# Nanobody edits against a Sphingomonas DUF6894 protein

The target is a DUF6894 domain-containing protein from Sphingomonas, possibly a single domain of it.

Target sequence: MLRYFFYIRDGQTFVDLQGTELADIHAAKREAVQFAGHLLSDQPDTAWDGTKWVLRVTDANDLTLFSLTFFATDGAVNCH

Starting nanobody, numbered sequentially along the chain: EVQLVESGGGLVQAGGSLRLSCVASGIIFSTRYLAWYRQPPGNERDWVATIFHTPRLVADSVKGRFTVSRDNAKNTLYLQMNSLEPEDTATYYCWDHSNKIWGQGTLVTVSS

Here is the predicted structure of the unmutated complex.
């Protein structure tokens, strides 16, 4: 069991001060993907407001172990 | 019928503390994704804190002052608010993402 800390940036910053005990980094990655999926599916319009969405996961020493990044860009057709 | 009922709001002086409760009724109180929002007078709702599965996140503006927790045996989500400031004055709402349900809100007024 290791303790993982989750942070979200989507125009605002959210911090996890308590951390979460998970079995290993693979469990932490699964948790992160499920969390991101729920937020994006529930708030699809805010994903297009130009804000880069980042979920960062650290250990207890604030070492980034991995991050998930979502940003949406228009294609060349919409640039005209 | 699924309902969320907030309580624990009131008038408190700056520097004080309150603990808000959100009691879920029905069988769909999810342990996966619950949140606290607040709506200051005349403003939009702001995301304050969330529990997803086990991670517990608070907005950076309230870190070190607010703590989110839950008691699954009581179907209750908590928001412990310490070192309250006048800027924390708002109606606080409980939100269940899975069912898209808001509570009725509980008013917190912080006086200087």
């Amino acid at each position: 069991m290791l303790r993982y800390f989750f942070y979200i940036r989507d125009g605002q910053t959210f911090v996890d001060l308590q951390g979460t005990e998970l079995a290993d980094i693979h469990a932490a990655k699964r948790e992160a993907v499920q969390f991101a999926g729920h937020l994006l599916s529930d708030q699809p319009d805010t994903a297009w407001d130009g804000t880069k969405w980042v979920l960062r996961v650290t250990d207890a020493n604030d070492l980034t172990l991995f991050s998930l990044t979502f940003f949406a860009t228009d294609g060349a057709v919409n640039c005209h | 019928e699924v309902q969320l009922v907030e309580s624990g709001g009131g008038l408190v002086q700056a520097g004080g503390s309150l603990r808000l409760s959100c009691v879920a009724s029905g069988i769909i109180f999810s342990t996966r994704y619950l949140a606290w929002y607040r709506q200051p007078p005349g403003n939009e709702r702001d995301w304050v804190a969330t529990i997803f599965h086990t991670p517990r996140l608070v907005a950076d503006s309230v870190k070190g002052r607010f703590t989110v927790s839950r008691d699954n045996a009581k179907n209750t989500l908590y928001l412990q608010m310490n070192s309250l400031e006048p800027e924390d004055t708002a109606t606080y709402y409980c939100w269940d993402h899975s069912n898209k349900i808001w509570g009725q809100g509980t008013l917190v007024t912080v006086s200087s």

All structures here are models, and every binding outcome is a prediction drawn from them, not a measurement.

## CDR2 and CDR3

The first mutant has isoleucine in place of Pro55 and leucine in place of Ala59, both in CDR2. It is a far better predicted binder than the start, which has no reliable pose. Ile55 sits against target Phe6 and Phe35, and Leu59 against target Gln12 and Phe14. Burying aliphatic side chains against these rings plausibly anchors the loop. This becomes the current lead.

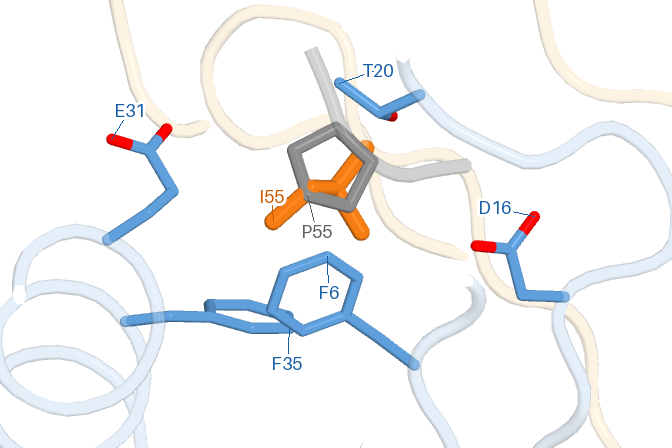
Isoleucine (orange, new) in place of Pro55 (gray, old), with target residues in blue, including Phe6 and Phe35. These views use one predicted model apiece and draw its polar contacts as dashes; some don't hold up in repeat predictions, and the text doesn't count them.

With phenylalanine in place of Ile55 and leucine in place of CDR3's Lys100, predicted binding is weaker. The ring keeps target Phe6 but trades Phe35 for Thr20, Leu22 and Glu31. Leucine cannot replace lysine's salt bridge to target Asp42. Either loss could matter, and both edits are dropped.

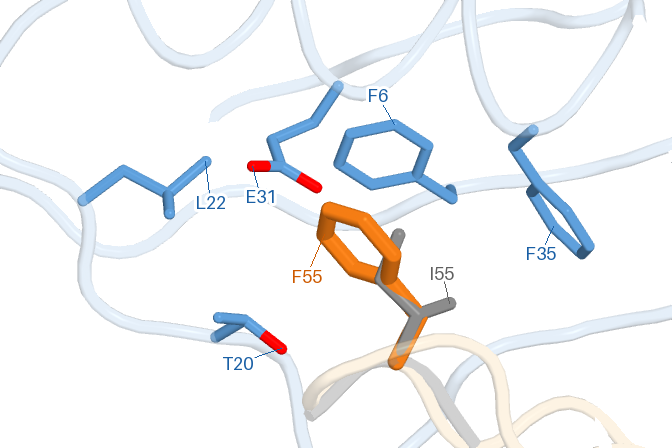
Phenylalanine in place of Ile55, with target Phe6, Thr20, Leu22, Glu31 and Phe35.

Asparagine in place of Trp95 and histidine in place of Lys100 leave the prediction about level. Both the tryptophan's hydrogen bond and the lysine's salt bridge to target Asp42 disappear, and His100 only grazes it. These CDR3 contacts seem dispensable here. The current lead stays.

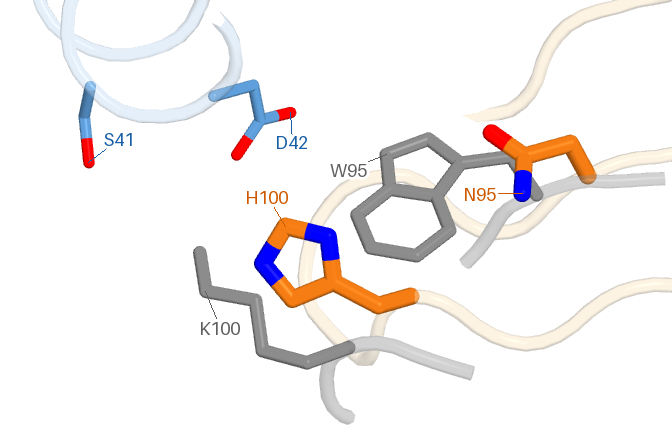
Asparagine in place of Trp95 and histidine in place of Lys100, with target Ser41 and Asp42.

Threonine in place of Ile55, with serine in place of Arg56, is predicted to weaken binding greatly. No dependable pose remains. Threonine brings a hydroxyl to the target's phenylalanines, while serine is probably too short for arginine's hydrogen bond to target Gln18.

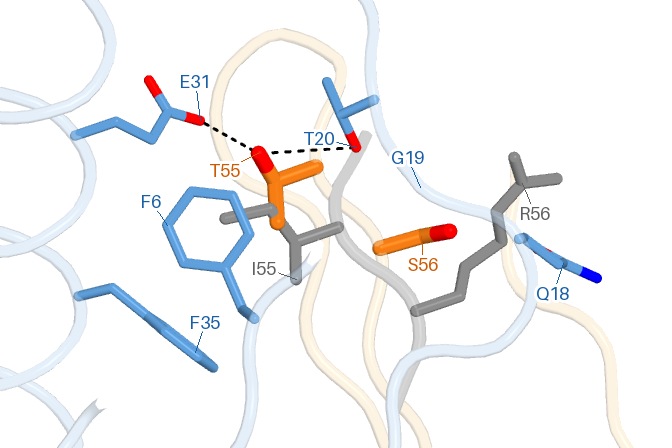
Threonine in place of Ile55 and serine in place of Arg56, with target Phe6, Gln18 and Phe35.

## CDR1 and CDR2

A mutant with tryptophan in place of CDR1's Tyr33 and methionine in place of CDR2's His53 comes out behind in the prediction. Trp33 adds contact with target Phe35 but lacks tyrosine's hydrogen bond to Asp42. Met53 touches target Glu31 without histidine's hydrogen bond. Framework contacts with target Leu39 and Gln43 also go, suggesting a shifted fit.

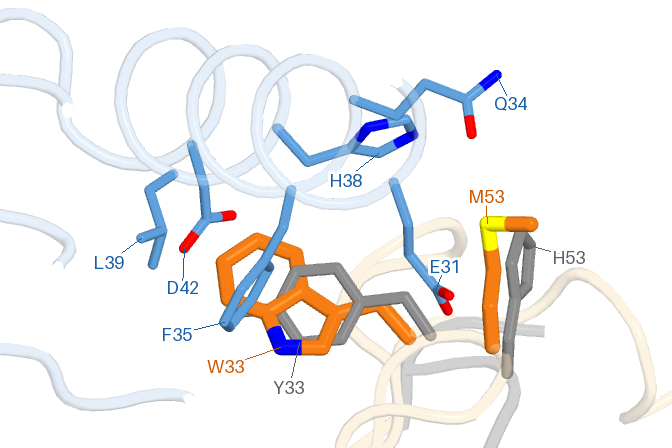
Tryptophan in place of Tyr33 and methionine in place of His53, with target Glu31, Phe35 and Asp42.

Leucine in place of Ile55 and glutamate in place of Leu59 give a much poorer predicted binder. The model no longer settles on a pose. A charge beside target Phe14 is the likelier cause, though leucine's different branching may also matter.

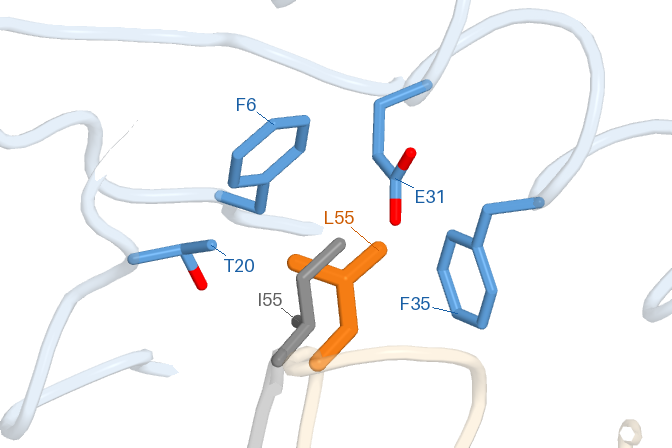
Leucine in place of Ile55, with target Phe6, Thr20, Glu31 and Phe35.

Next come asparagine in place of Leu57 and aspartate in place of Leu59, and predicted binding is far weaker. The pose becomes uncertain. In the current lead, Leu57 nestles among target Phe6, Ile8, Phe14, Asp16 and Phe35. Polar side chains would give up water at this largely hydrophobic patch for little return.

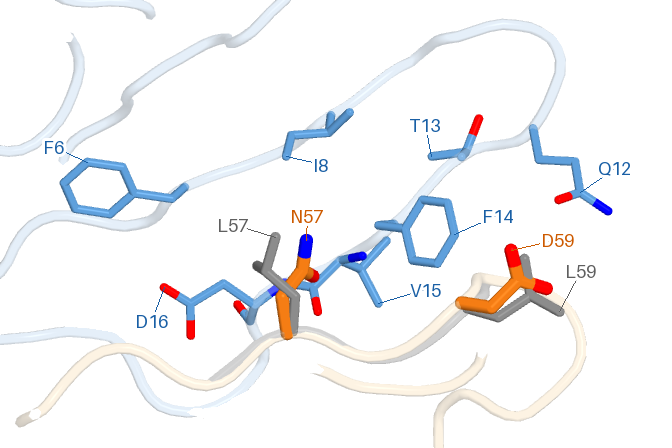
Asparagine in place of Leu57 and aspartate in place of Leu59, laid onto the earlier design's pose, with target Phe6, Ile8 and Phe14.

With tyrosine in place of Phe52 and histidine in place of Arg56, predicted binding is stronger. Tyr52 keeps the ring against target Phe35 and His38 but leaves Gln34. His56 rests on target Gln18 without arginine's hydrogen bond. The contacts do not explain the gain. Both edits enter the current lead.

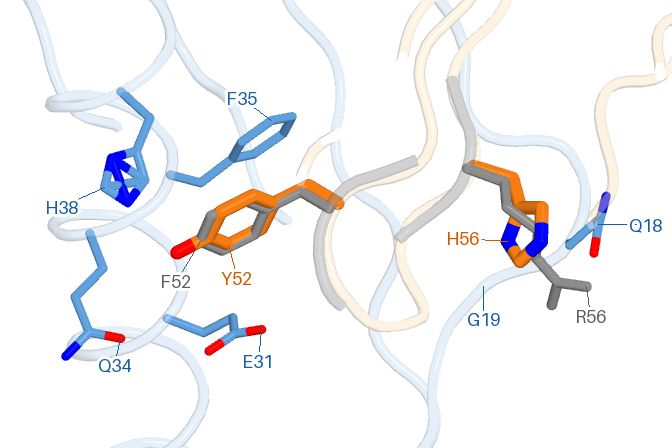
Tyrosine in place of Phe52 and histidine in place of Arg56, with target Gln18, Phe35 and His38.

Asparagine in place of both Tyr52 and Thr54 makes a poorer predicted binder. Asn52 keeps target Phe35 but loses His38, and Asn54 exchanges threonine's hydrogen bond to target Thr20 for a backbone one. Binder His53 also stops packing against target Glu31. Reduced cover of the helix may be the cost.

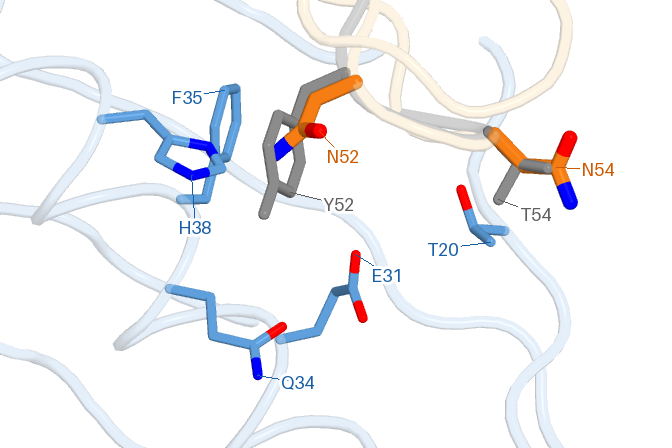
Asparagine in place of Tyr52 and Thr54, with target Thr20, Phe35 and His38.

The mutant with phenylalanine in place of both Tyr52 and Leu59 falls far behind in the prediction. Phe52 adds target Glu31 and Gln34, and Phe59 keeps leucine's partners, so lost contact is no explanation. Since an earlier lead carried Phe52, suspicion falls on the bulkier ring at 59.

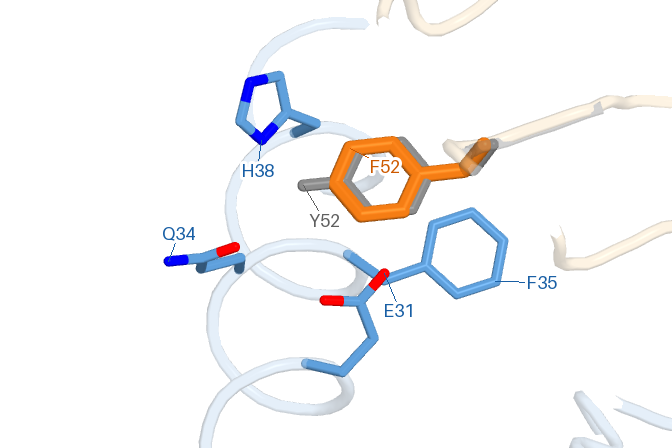
Phenylalanine in place of Tyr52, with target Glu31, Gln34, Phe35 and His38.

Phenylalanine in place of Tyr33 and isoleucine in place of Leu59 leave predicted binding essentially unchanged. Without the hydroxyl, Phe33 loses target Asp42 but gains Phe35. Ile59 still meets target Gln12 and Phe14, suggesting that a similarly sized aliphatic residue serves. Neither edit is kept.

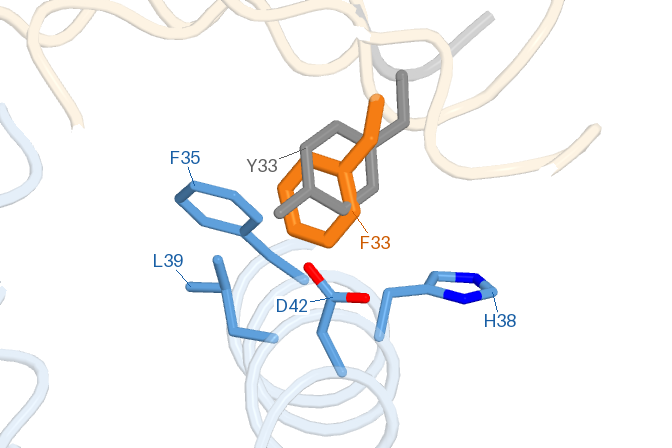
Phenylalanine in place of Tyr33, with target Phe35, His38, Leu39 and Asp42.

## The target's strands and helix

Asparagine in place of Thr54, now with alanine in place of Leu59, is predicted to weaken binding sharply. Asn54 touches target Thr20 without a hydrogen bond, and Ala59 reaches Phe14 but not Gln12. The earlier Asn54 mutant lost less, which hints that alanine is too small.

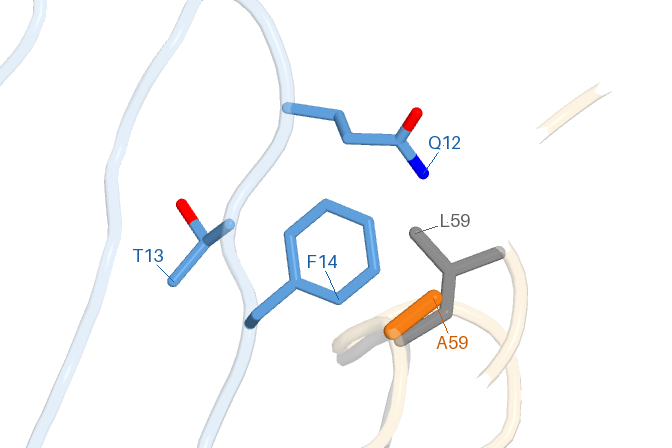
Alanine in place of Leu59, with target Gln12, Thr13 and Phe14.

With glutamate in place of Thr50 and isoleucine in place of Leu57, predicted binding is much weaker. Glu50 sets a charge against target Phe35, where threonine was neutral. Ile57 gains target Val15 but loses Phe6, perhaps because it branches nearer the backbone. Either could be responsible.

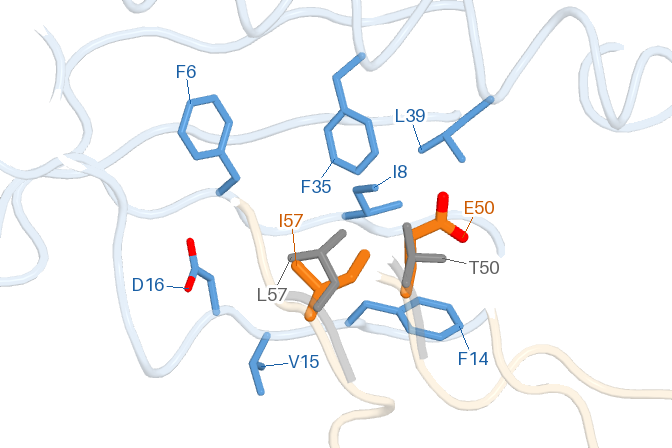
Glutamate in place of Thr50 and isoleucine in place of Leu57, with target Phe6, Val15 and Phe35.

Histidine in place of Tyr33 and isoleucine in place of Val58 come out ahead in the prediction. His33 gives up target Leu39 and Asp42 but hydrogen-bonds to His38, as binder His97 now does too. Ile58 preserves valine's backbone pairing with target Val15. The new bonds may explain the gain, though neither edit is tested alone. The current lead takes both.

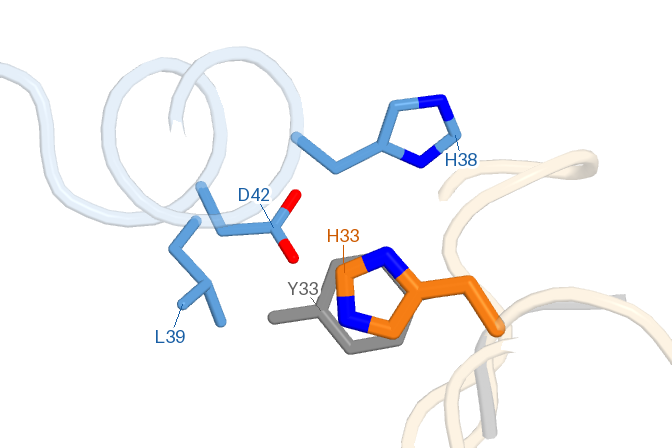
Histidine in place of Tyr33, with target His38, Leu39 and Asp42.

Glutamine in place of Leu57 and tyrosine in place of Leu59 yield a far poorer predicted binder. No convincing pose emerges. An amide probably suits the hydrophobic patch badly, and tyrosine may crowd target Phe14.

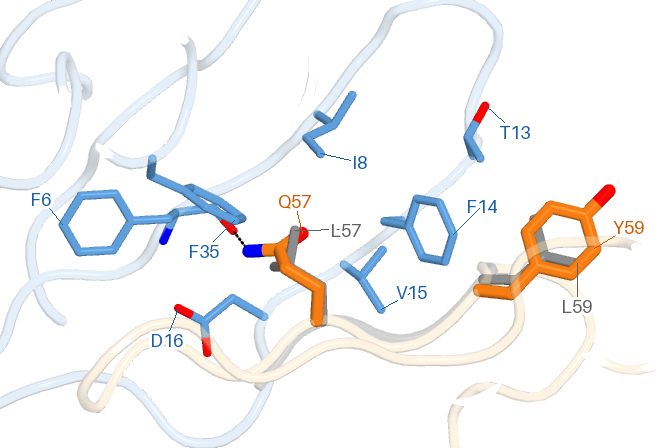
Glutamine in place of Leu57 and tyrosine in place of Leu59, with target Phe6, Ile8, Phe14 and Phe35.

For tryptophan in place of Ile55 with leucine in place of Lys100, predicted binding is far weaker. The model cannot place the nanobody reliably. An earlier Leu100 mutant kept its pose, so the large indole beside target Phe6 and Phe35 is the likelier problem.

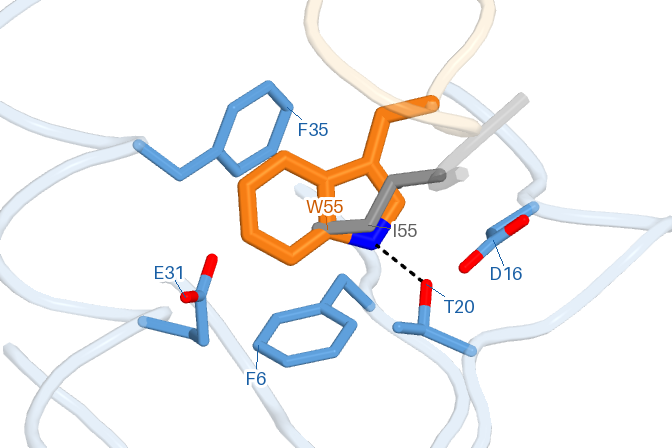
Tryptophan in place of Ile55, with target Phe6, Thr20 and Phe35.

Phenylalanine in place of His53 and leucine in place of His56 are predicted to weaken binding. Leu56 still touches target Gln18, but Phe53 has no lasting contact. As with methionine, the hydrogen bond to target Glu31 is gone, suggesting that this carboxylate wants a donor.

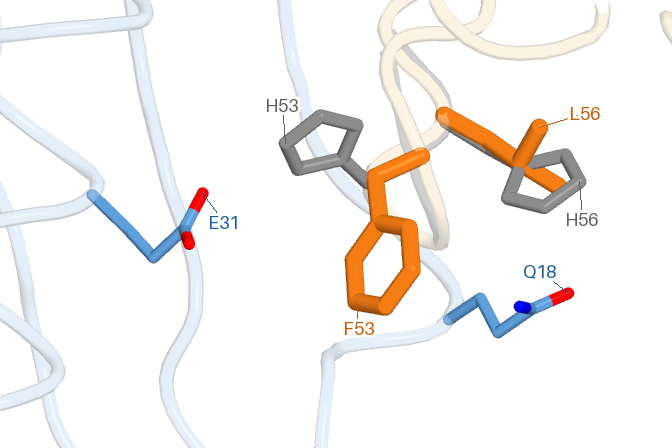
Phenylalanine in place of His53 and leucine in place of His56, with target Gln18 and Glu31.

## What the target wants

The best design carries His33, Tyr52, Ile55, His56, Ile58 and Leu59, and is a far better predicted binder than the start, with a confidently modelled interface.

Final sequence: EVQLVESGGGLVQAGGSLRLSCVASGIIFSTRHLAWYRQPPGNERDWVATIYHTIHLILDSVKGRFTVSRDNAKNTLYLQMNSLEPEDTATYYCWDHSNKIWGQGTLVTVSS

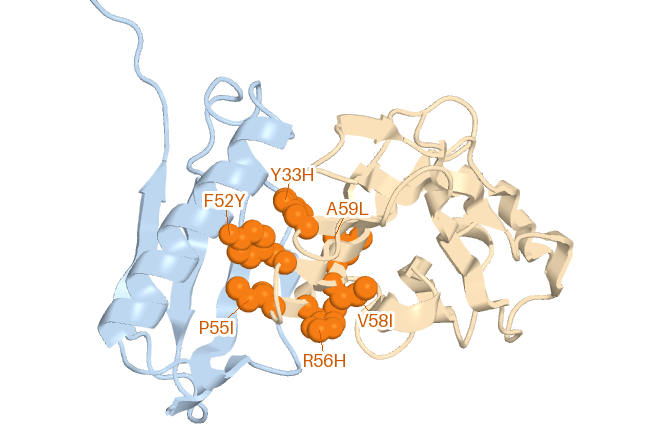
The final complex, target pale blue and binder pale orange, with side chains that differ from the start as orange spheres.

The predictions favor medium-sized aliphatic side chains in CDR2: Ile55 against target Phe6 and Phe35, Leu57 among Phe6, Ile8, Phe14 and Phe35, and leucine or isoleucine at 59 against Gln12 and Phe14. Beside them, the backbones of binder Ile58 and Asp60 pair with target Val15 and Thr13.

Around this core they favor a ring at binder position 52 against target Phe35 and His38, and hydrogen-bonding side chains: His33 to target His38, His53 to Glu31, and Thr54 to Thr20. The binder's Trp95 and Lys100 contacts with target Asp42 appear less important.

Because edits come in pairs, preferences at single positions are inferences. The predictions argue against polar or charged residues at binder positions 55, 57 and 59, large rings at 55 and 59, alanine at 59, a nonpolar residue at 53, and possibly a charge at 50.